# Designing a minibinder for a DUF1572 domain-containing protein

The target is a DUF1572 domain-containing protein from Bacteroidota.

Target sequence: MSLSTEFITQAVFRLHEESVPRLLQCVKEVNDEQLWWRPNENSNSIGNLVLHVTGNVNQWINAGLGGDDDTRVRQSEFDNRGEIGRVEMVECMDAVMSRAKQVLHGLRESDLLKIHSVQGYKETGVSIVLHVVEHFSYHVGQMTYIVKSLRDIDTGYYSGHNLDKRNNLV

Starting binder: GHLSPGERRRKERENEIRTLRLAIDILEIALSDVKRSPDANSKAGKKEKKALRKAIRAKQRQIRALQQQ

The predicted pose of the binder on its target:
Amino acid sequence: MSLSTEFITQAVFRLHEESVPRLLQCVKEVNDEQLWWRPNENSNSIGNLVLHVTGNVNQWINAGLGGDDDTRVRQSEFDNRGEIGRVEMVECMDAVMSRAKQVLHGLRESDLLKIHSVQGYKETGVSIVLHVVEHFSYHVGQMTYIVKSLRDIDTGYYSGHNLDKRNNLV
Amino acid sequence: GHLSPGERRRKERENEIRTLRLAIDILEIALSDVKRSPDANSKAGKKEKKALRKAIRAKQRQIRALQQQ
């Protein structure tokens, strides 16, 4: 197994197996009012954050690495106040992430090492993938905090896991 | 983590099914909301219900295909 194959496998795990289900759980746990609720005028709602991570993945992976057209209107992700419903939002995110999985699995080592142009930056393929994984997880963390503050619930991300195990235990 | 190839594929399939079920739950909530709205029987409401049912059935088919792997 190559380093590049393992790197892509782990990126897909973090995005598609870890972050996407957490995002969907957050959307499921809130009603429409809560979906667009903002703590203050300088903060984003769960709805804004879903649009934002969707736009980021589509621009950085699908366009930046996959060659798709870059049609992102980034500011609209933050300006939305409920004009897009939860169903359209989720279906769009599903389509973007499905395409991103295809793009990621198609990457060769040379694609990871060369320089691409994305959002006005010049980035290696490695840098692009790491950015997207980090960015998605960061915003899922924000969504999770909002959900917990609104619903006072346990999101269950690690249900059935023993997180108290130390590295020296076998 | 360290998983055998078979264990990794099994966990991948389990996660794919879980993700599809979460999306279905969101769509079913939306369908219930449309059914309860004053506009449920308008042209737009009927179109929305039809689209939601179609989306749910498509995801249910994906789950069944994964369960048969």

Every structure and outcome here comes from computed predictions of the interface, not from measurements of binding.

## 1. Position 27

What happens with aspartate in place of the binder's Leu27?

The mutation is predicted to be very damaging, and the starting design remains the incumbent. Leu27, on the first helix, rests against the target's Val87, whereas the candidate cannot be placed reliably on the target. A short, charged side chain probably suits this hydrophobic spot poorly.

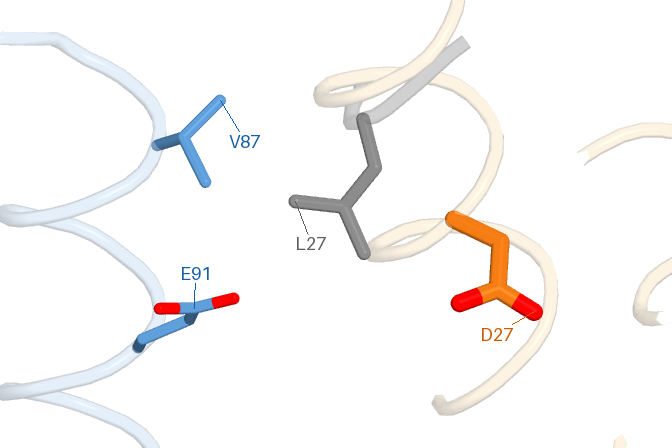
Aspartate in place of Leu27 near the target's Val87 and Glu91, with the old side chain gray, the new one orange and target residues blue. In every panel, a dashed line is a polar contact in that particular model; the text goes by what most predictions agree on, which may be fewer bonds.

## 2. Positions 8 and 26

How does the binder fare with isoleucine in place of Arg8 and leucine in place of Ile26?

It comes out far behind in the prediction, with no dependable binding arrangement. Arg8 only grazes the target, but Ile26 nestles among the target's Leu24, Val27, Lys28, Arg86 and Val90. That makes position 26 the likelier cause, though the pair cannot be separated here.

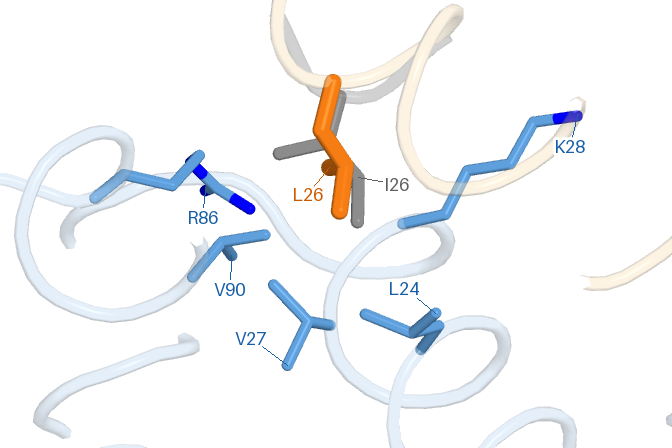
Leucine in place of Ile26, with the target's Leu24, Val27, Lys28, Arg86 and Val90.

## 3. Position 19

What does valine in place of the binder's Thr19 do?

Computed binding goes up, and this candidate becomes the incumbent. Threonine only skims the target, while valine settles against its Val20 and Pro21. The two side chains are similar in shape, so the gain plausibly comes from offering these nonpolar neighbors a methyl group instead of a hydroxyl.

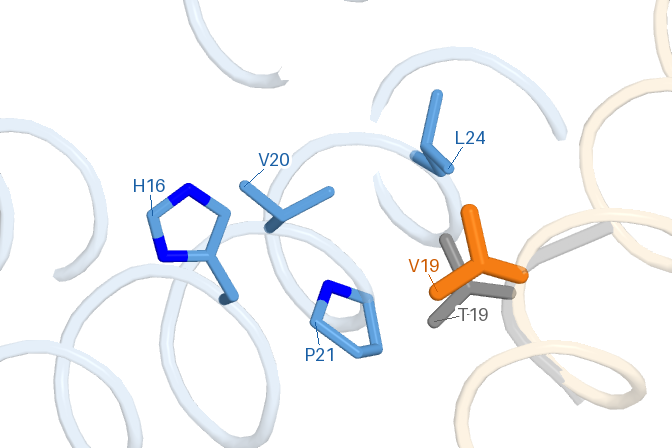
Valine in place of Thr19, with the target's His16, Val20, Pro21 and Leu24.

## 4. Positions 12 and 15

What follows from glutamine in place of Glu12 and lysine in place of Asn15 in the binder?

The result is a large predicted loss. Asn15 hydrogen-bonds to the backbone of the target's His16 and lies against Glu17; lysine gives up the bond and hardly reaches Glu17, despite its opposite charge. The binder's Arg18 and Ile29 also lose contacts. Gln12 does meet the target's Glu17, and the binder's Lys59 gains a salt bridge to the target's Asp94, but these apparently cannot compensate.

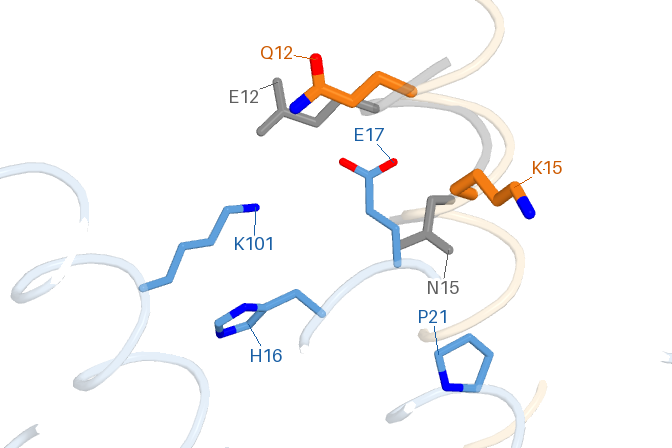
Glutamine in place of Glu12 and lysine in place of Asn15, with the target's His16, Glu17, Pro21 and Lys101.

## 5. Positions 11 and 68

How does a binder with arginine in place of Lys11 and alanine in place of Gln68 compare?

It comes out ahead in the prediction, and both mutations enter the incumbent. Lys11 merely brushes the target's Glu17, whereas arginine forms a salt bridge with it and leans on the target's Phe13. Arginine's broad, flat, charged tip suits an acid beside an aromatic ring. Position 68 makes no lasting contact either way, so Arg11 is the likelier contributor, though it is not tested alone.

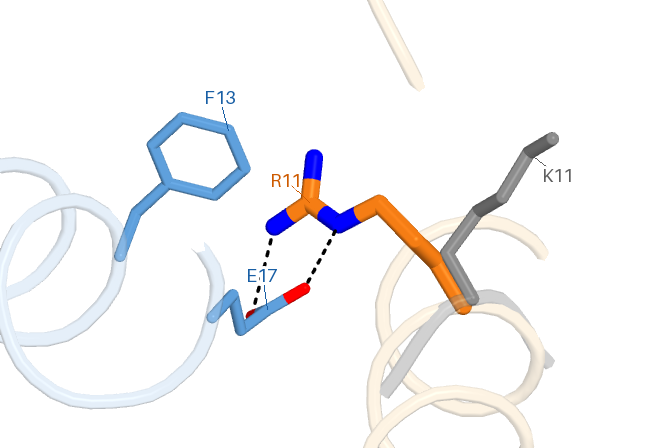
Arginine in place of Lys11, with the target's Phe13 and Glu17.

## 6. Positions 22 and 26

What is the effect of proline in place of the binder's Leu22 and valine in place of its Ile26?

Computed binding drops sharply, and the candidate's position on the target becomes uncertain. Leu22 covers the target's Pro21 and Leu24, one helical turn from Ile26. Proline tends to disrupt a helix, and valine offers less bulk than isoleucine, so either could be responsible.

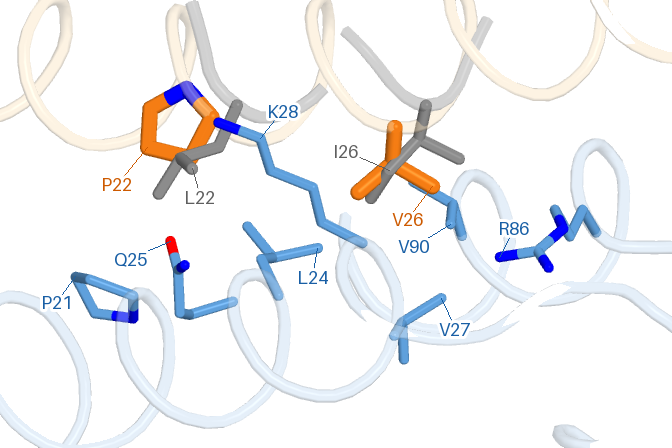
Proline in place of Leu22 and valine in place of Ile26, with target residues including Pro21, Leu24, Val27 and Val90.

## 7. Positions 18 and 22

What if the binder has alanine in place of Arg18 and glutamate in place of Leu22?

This pair is predicted to be very damaging. Both original residues press against the target's Pro21, and neither replacement does. Glu22 still touches the target's Leu24 and adds a salt bridge to Lys28, but the binder's Ile29 loses its contact with that lysine. The new charge pair seems a poor trade for covering Pro21.

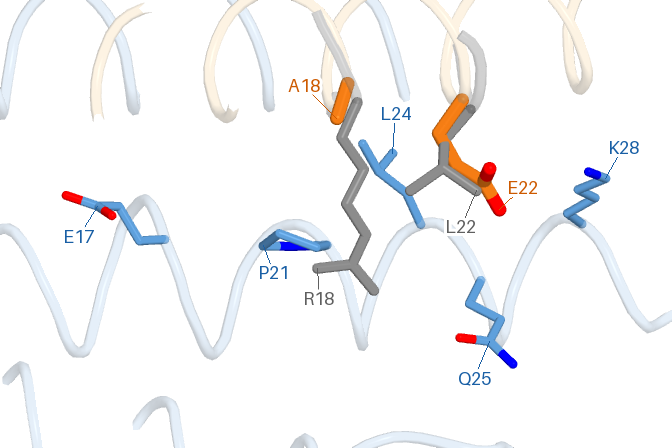
Alanine in place of Arg18 and glutamate in place of Leu22, with the target's Pro21, Leu24 and Lys28.

## 8. Positions 23 and 27

Where do leucine in place of Ala23 and methionine in place of Leu27 leave the binder?

They bring a predicted gain, and the incumbent takes on both. Ala23 makes no sustained contact, while leucine reaches the target's Leu24, Val90 and Asp94. Met27 keeps the contact with the target's Val87 and extends to Glu91. Both longer nonpolar side chains appear to fill available space, and their shares of the gain are unknown.

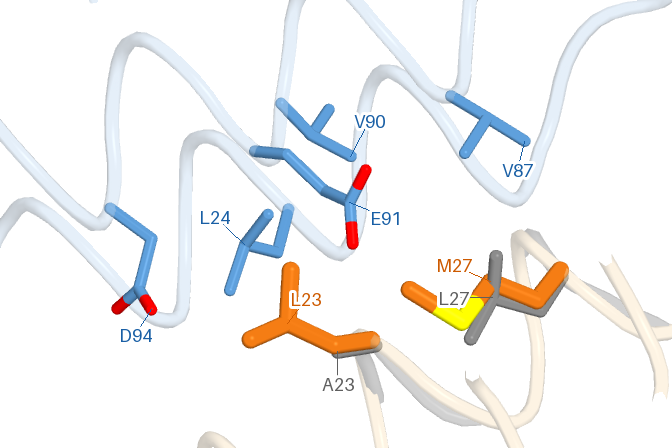
Leucine in place of Ala23 and methionine in place of Leu27, with the target's Leu24, Val87, Val90, Glu91 and Asp94.

## 9. Positions 15 and 26

What comes of lysine in place of both Asn15 and Ile26 in the binder?

The candidate falls far behind in the prediction, which finds no trustworthy way to dock it. Asparagine's bond to the target's His16 backbone is forfeited, and Lys26 would bring a positive charge into a largely nonpolar site bordered by the target's Lys28 and Arg86. Both changes may contribute.

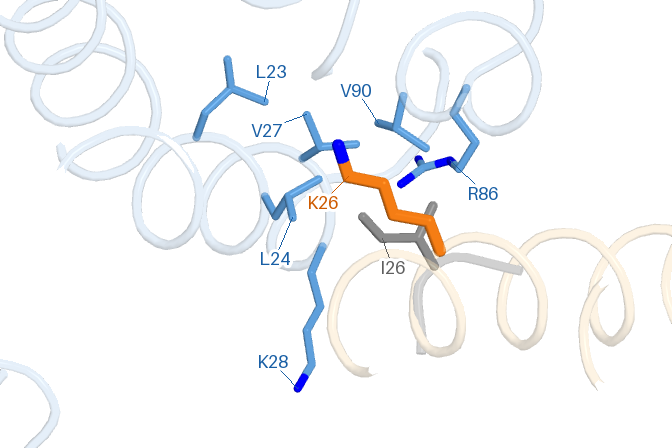
Lysine in place of Ile26, overlaid on the earlier design's pose, with the target's Leu24, Val27, Lys28, Arg86 and Val90.

## 10. Position 8

How does glutamine in place of the binder's Arg8 turn out?

It is predicted to be tolerated, with no clear gain, so the incumbent stays. Arg8 now lies against the target's Thr9, which glutamine only grazes. This contact at the edge of the interface seems to count for little.

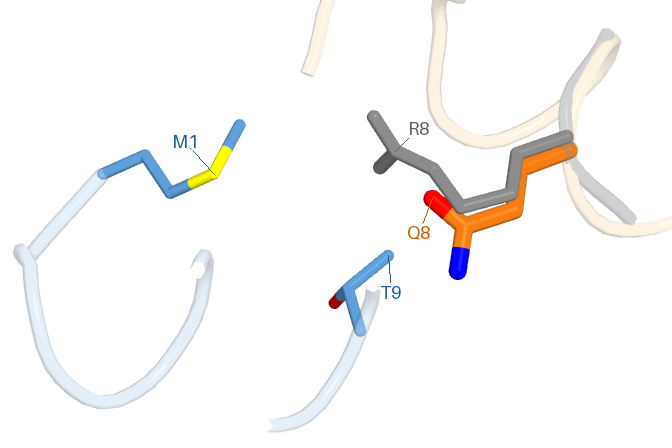
Glutamine in place of Arg8, with the target's Met1 and Thr9.

## 11. Position 8

And what about glutamate in place of the binder's Arg8?

Computed binding is essentially unchanged, and Arg8 is retained. Glutamate reverses the charge and loses the contact with the target's Thr9, suggesting that neither is important here.

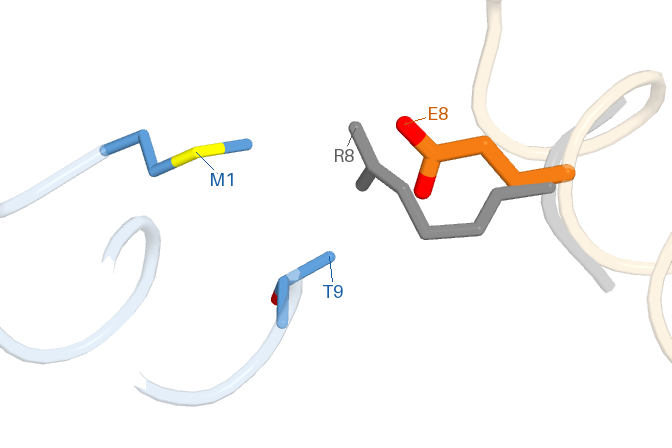
Glutamate in place of Arg8, with the target's Met1 and Thr9.

## 12. Position 26

What does leucine in place of the binder's Ile26 do on its own?

It produces a predicted loss. Leucine still meets the target's Val27, Lys28 and Val90 but lets go of Leu24 and Arg86, and the binder's Ile29 slips off the target's Lys28. Leucine and isoleucine are isomers, so the site appears to care about where the side chain branches.

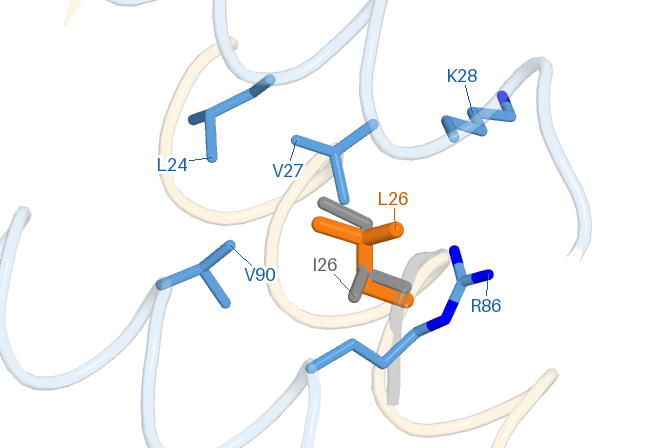
Leucine in place of Ile26, with the target's Leu24, Val27, Lys28, Arg86 and Val90.

## 13. Position 52

What changes with alanine in place of the binder's Leu52?

Computed binding goes down. Leu52 reaches from the second helix to the target's Val87, and alanine is too short to do so. The binder's Ile29 also loses the target's Lys28, so the leucine may help hold the first helix in position.

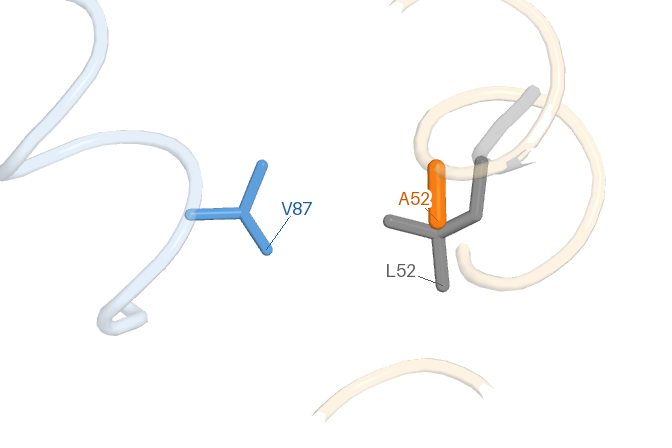
Alanine in place of Leu52, with the target's Val87.

## 14. Positions 25 and 52

How does the binder respond to phenylalanine in place of both Asp25 and Leu52?

The predicted loss is large. Phe25 lies against the target's Lys28 but cannot reproduce aspartate's salt bridge, and the binder's Ile29 loses contact with the same lysine. Phe52 still touches the target's Val87. The missing charge pair is the most visible explanation, although a bulky ring at position 52 could add to the cost.

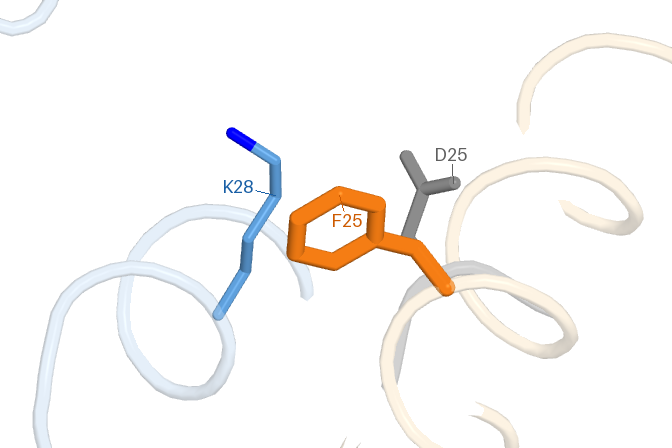
Phenylalanine in place of Asp25, with the target's Lys28.

## 15. Positions 12 and 26

What results from arginine in place of the binder's Glu12 and glutamine in place of its Ile26?

The candidate comes out behind in the prediction. Arg12 removes a close pairing of negative charges with the target's Glu17, yet scarcely touches it. Gln26 keeps most of isoleucine's neighbors and hydrogen-bonds to the target's Arg86 and Leu24 backbone. The contacts do not readily explain the loss; burying a polar amide may cost more than its bonds return.

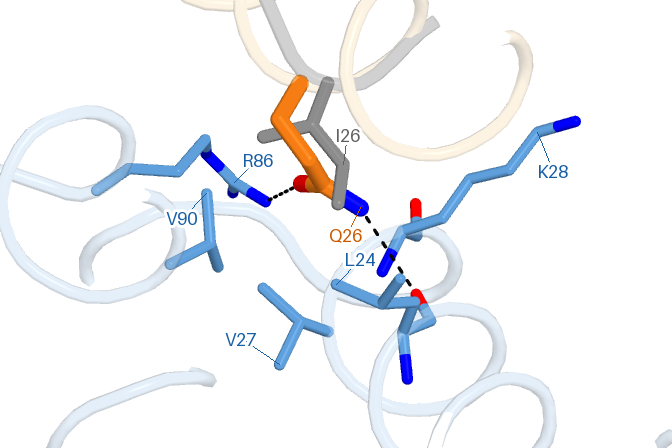
Glutamine in place of Ile26, with the target's Leu24, Val27, Lys28, Arg86 and Val90.

## 16. Positions 8 and 59

How do asparagine in place of Arg8 and valine in place of Lys59 affect the binder?

Together they are predicted to be damaging. Asn8 loses the target's Thr9, Val59 gives up lysine's faint contact with the target's Glu91 and Asp94, and the binder's Arg11 leaves the target's Phe13. Since position 8 accepts other polar residues, removing a positive charge near those acids may matter more, but this remains an inference.

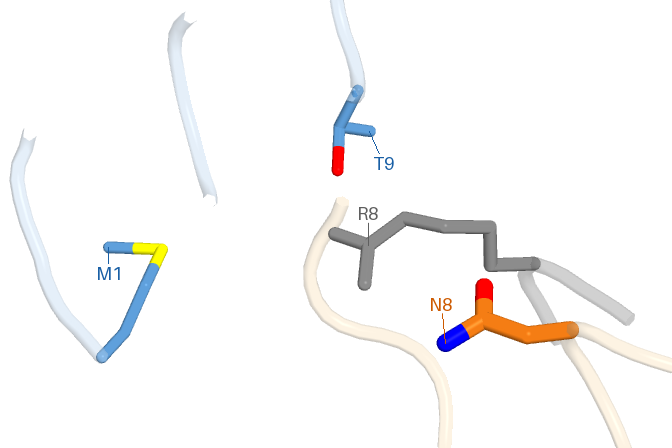
Asparagine in place of Arg8, with the target's Met1 and Thr9.

## 17. Position 25

What happens with tyrosine in place of the binder's Asp25?

Computed binding falls. Tyrosine rests on the target's Lys28 without forming a salt bridge, and the binder's Val19 loses the target's Val20. As with phenylalanine, a ring seems unable to substitute for the negative charge.

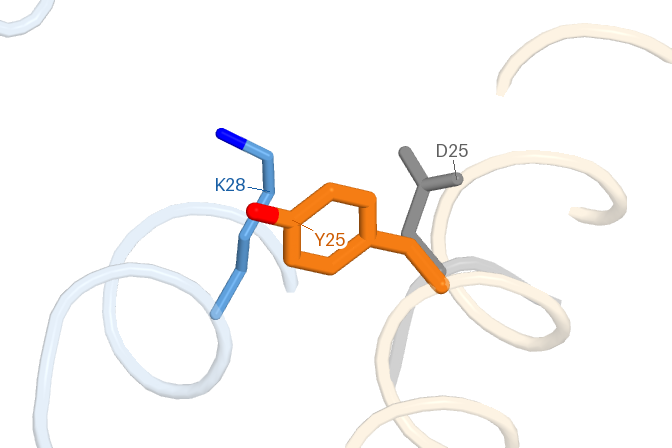
Tyrosine in place of Asp25, with the target's Lys28.

## 18. Positions 11 and 15

How does a binder with threonine in place of Arg11 and histidine in place of Asn15 do?

It shows a predicted loss. Thr11 keeps neither the salt bridge to the target's Glu17 nor the contact with Phe13. His15 stays against Glu17 but lacks asparagine's bond to the target's His16 backbone. The binder's Arg8 forms its own salt bridge with Glu17, apparently too little to make up the difference.

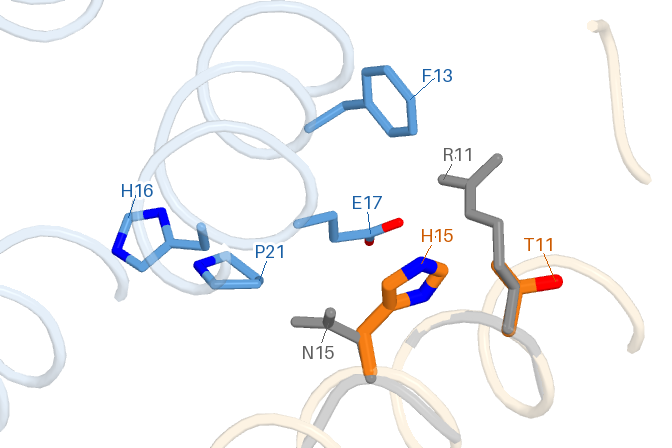
Threonine in place of Arg11 and histidine in place of Asn15, with the target's Phe13, His16, Glu17 and Pro21.

## 19. Positions 11 and 23

What is the outcome with aspartate in place of the binder's Arg11 and phenylalanine in place of its Leu23?

The prediction puts this candidate behind the incumbent. Asp11 abandons the target's Phe13 and turns the attraction to Glu17 into a potential repulsion. Phe23 meets the same target residues as leucine, but the binder's Val19 and Met27 lose the target's Val20 and Glu91, respectively. The ring may nudge the helix, though its effect is not isolated.

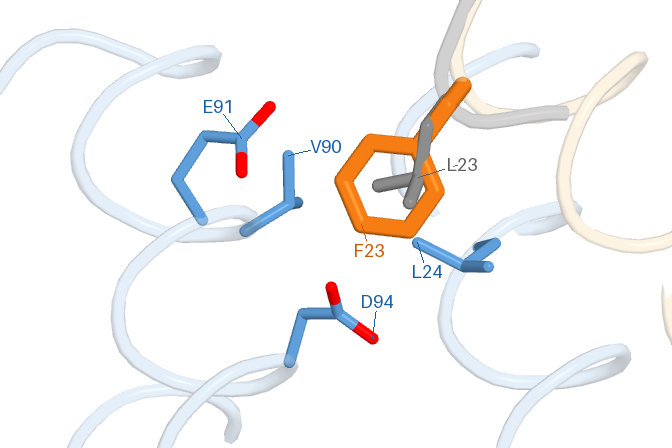
Phenylalanine in place of Leu23, with the target's Leu24, Val90, Glu91 and Asp94.

## The resulting design

The best design is candidate 8, which comes out far ahead of the start in the prediction and has a confidently modelled interface. It carries arginine in place of Lys11, valine in place of Thr19, leucine in place of Ala23, methionine in place of Leu27 and alanine in place of Gln68.

Final binder: GHLSPGERRRRERENEIRVLRLLIDIMEIALSDVKRSPDANSKAGKKEKKALRKAIRAKQRQIRALQAQ

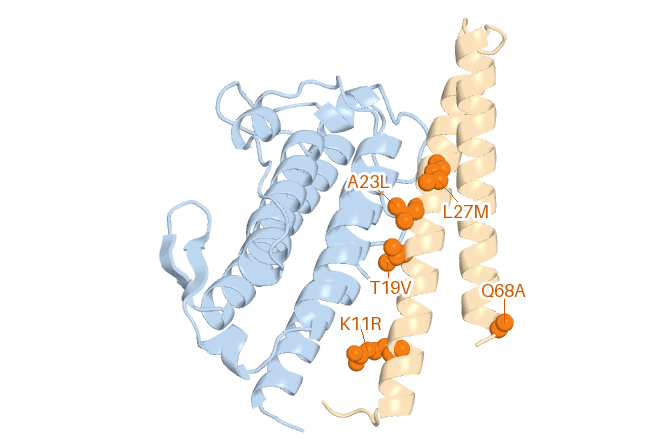
The whole final complex, with the target pale blue, the binder pale orange and side chains that differ from the start as orange spheres.

## What the target wants from a binder

The predictions favor a nonpolar stripe along the binder's first helix. Val19 and Leu22, helped by Arg18, cover the target's Val20, Pro21 and Leu24. Leu23 and Ile26 fill the region around the target's Leu24 and Val90, with isoleucine preferred even over leucine at position 26. Met27 and the second helix's Leu52 cover the target's Val87.

Alongside this stripe, they favor specific polar partners: binder Arg11 for the target's Phe13 and Glu17, binder Asn15 for the target's His16 backbone, and binder Asp25 for the target's Lys28. The binder's Lys59 may be worth keeping near the target's Glu91 and Asp94, while position 8 tolerates glutamine or glutamate.

The predictions argue against charges or proline in the stripe, rings at position 25 and alanine at position 52, bearing in mind that several of these are seen only in paired mutations. A new salt bridge or hydrogen bond is no assurance of a predicted gain when it displaces a well-fitted nonpolar side chain.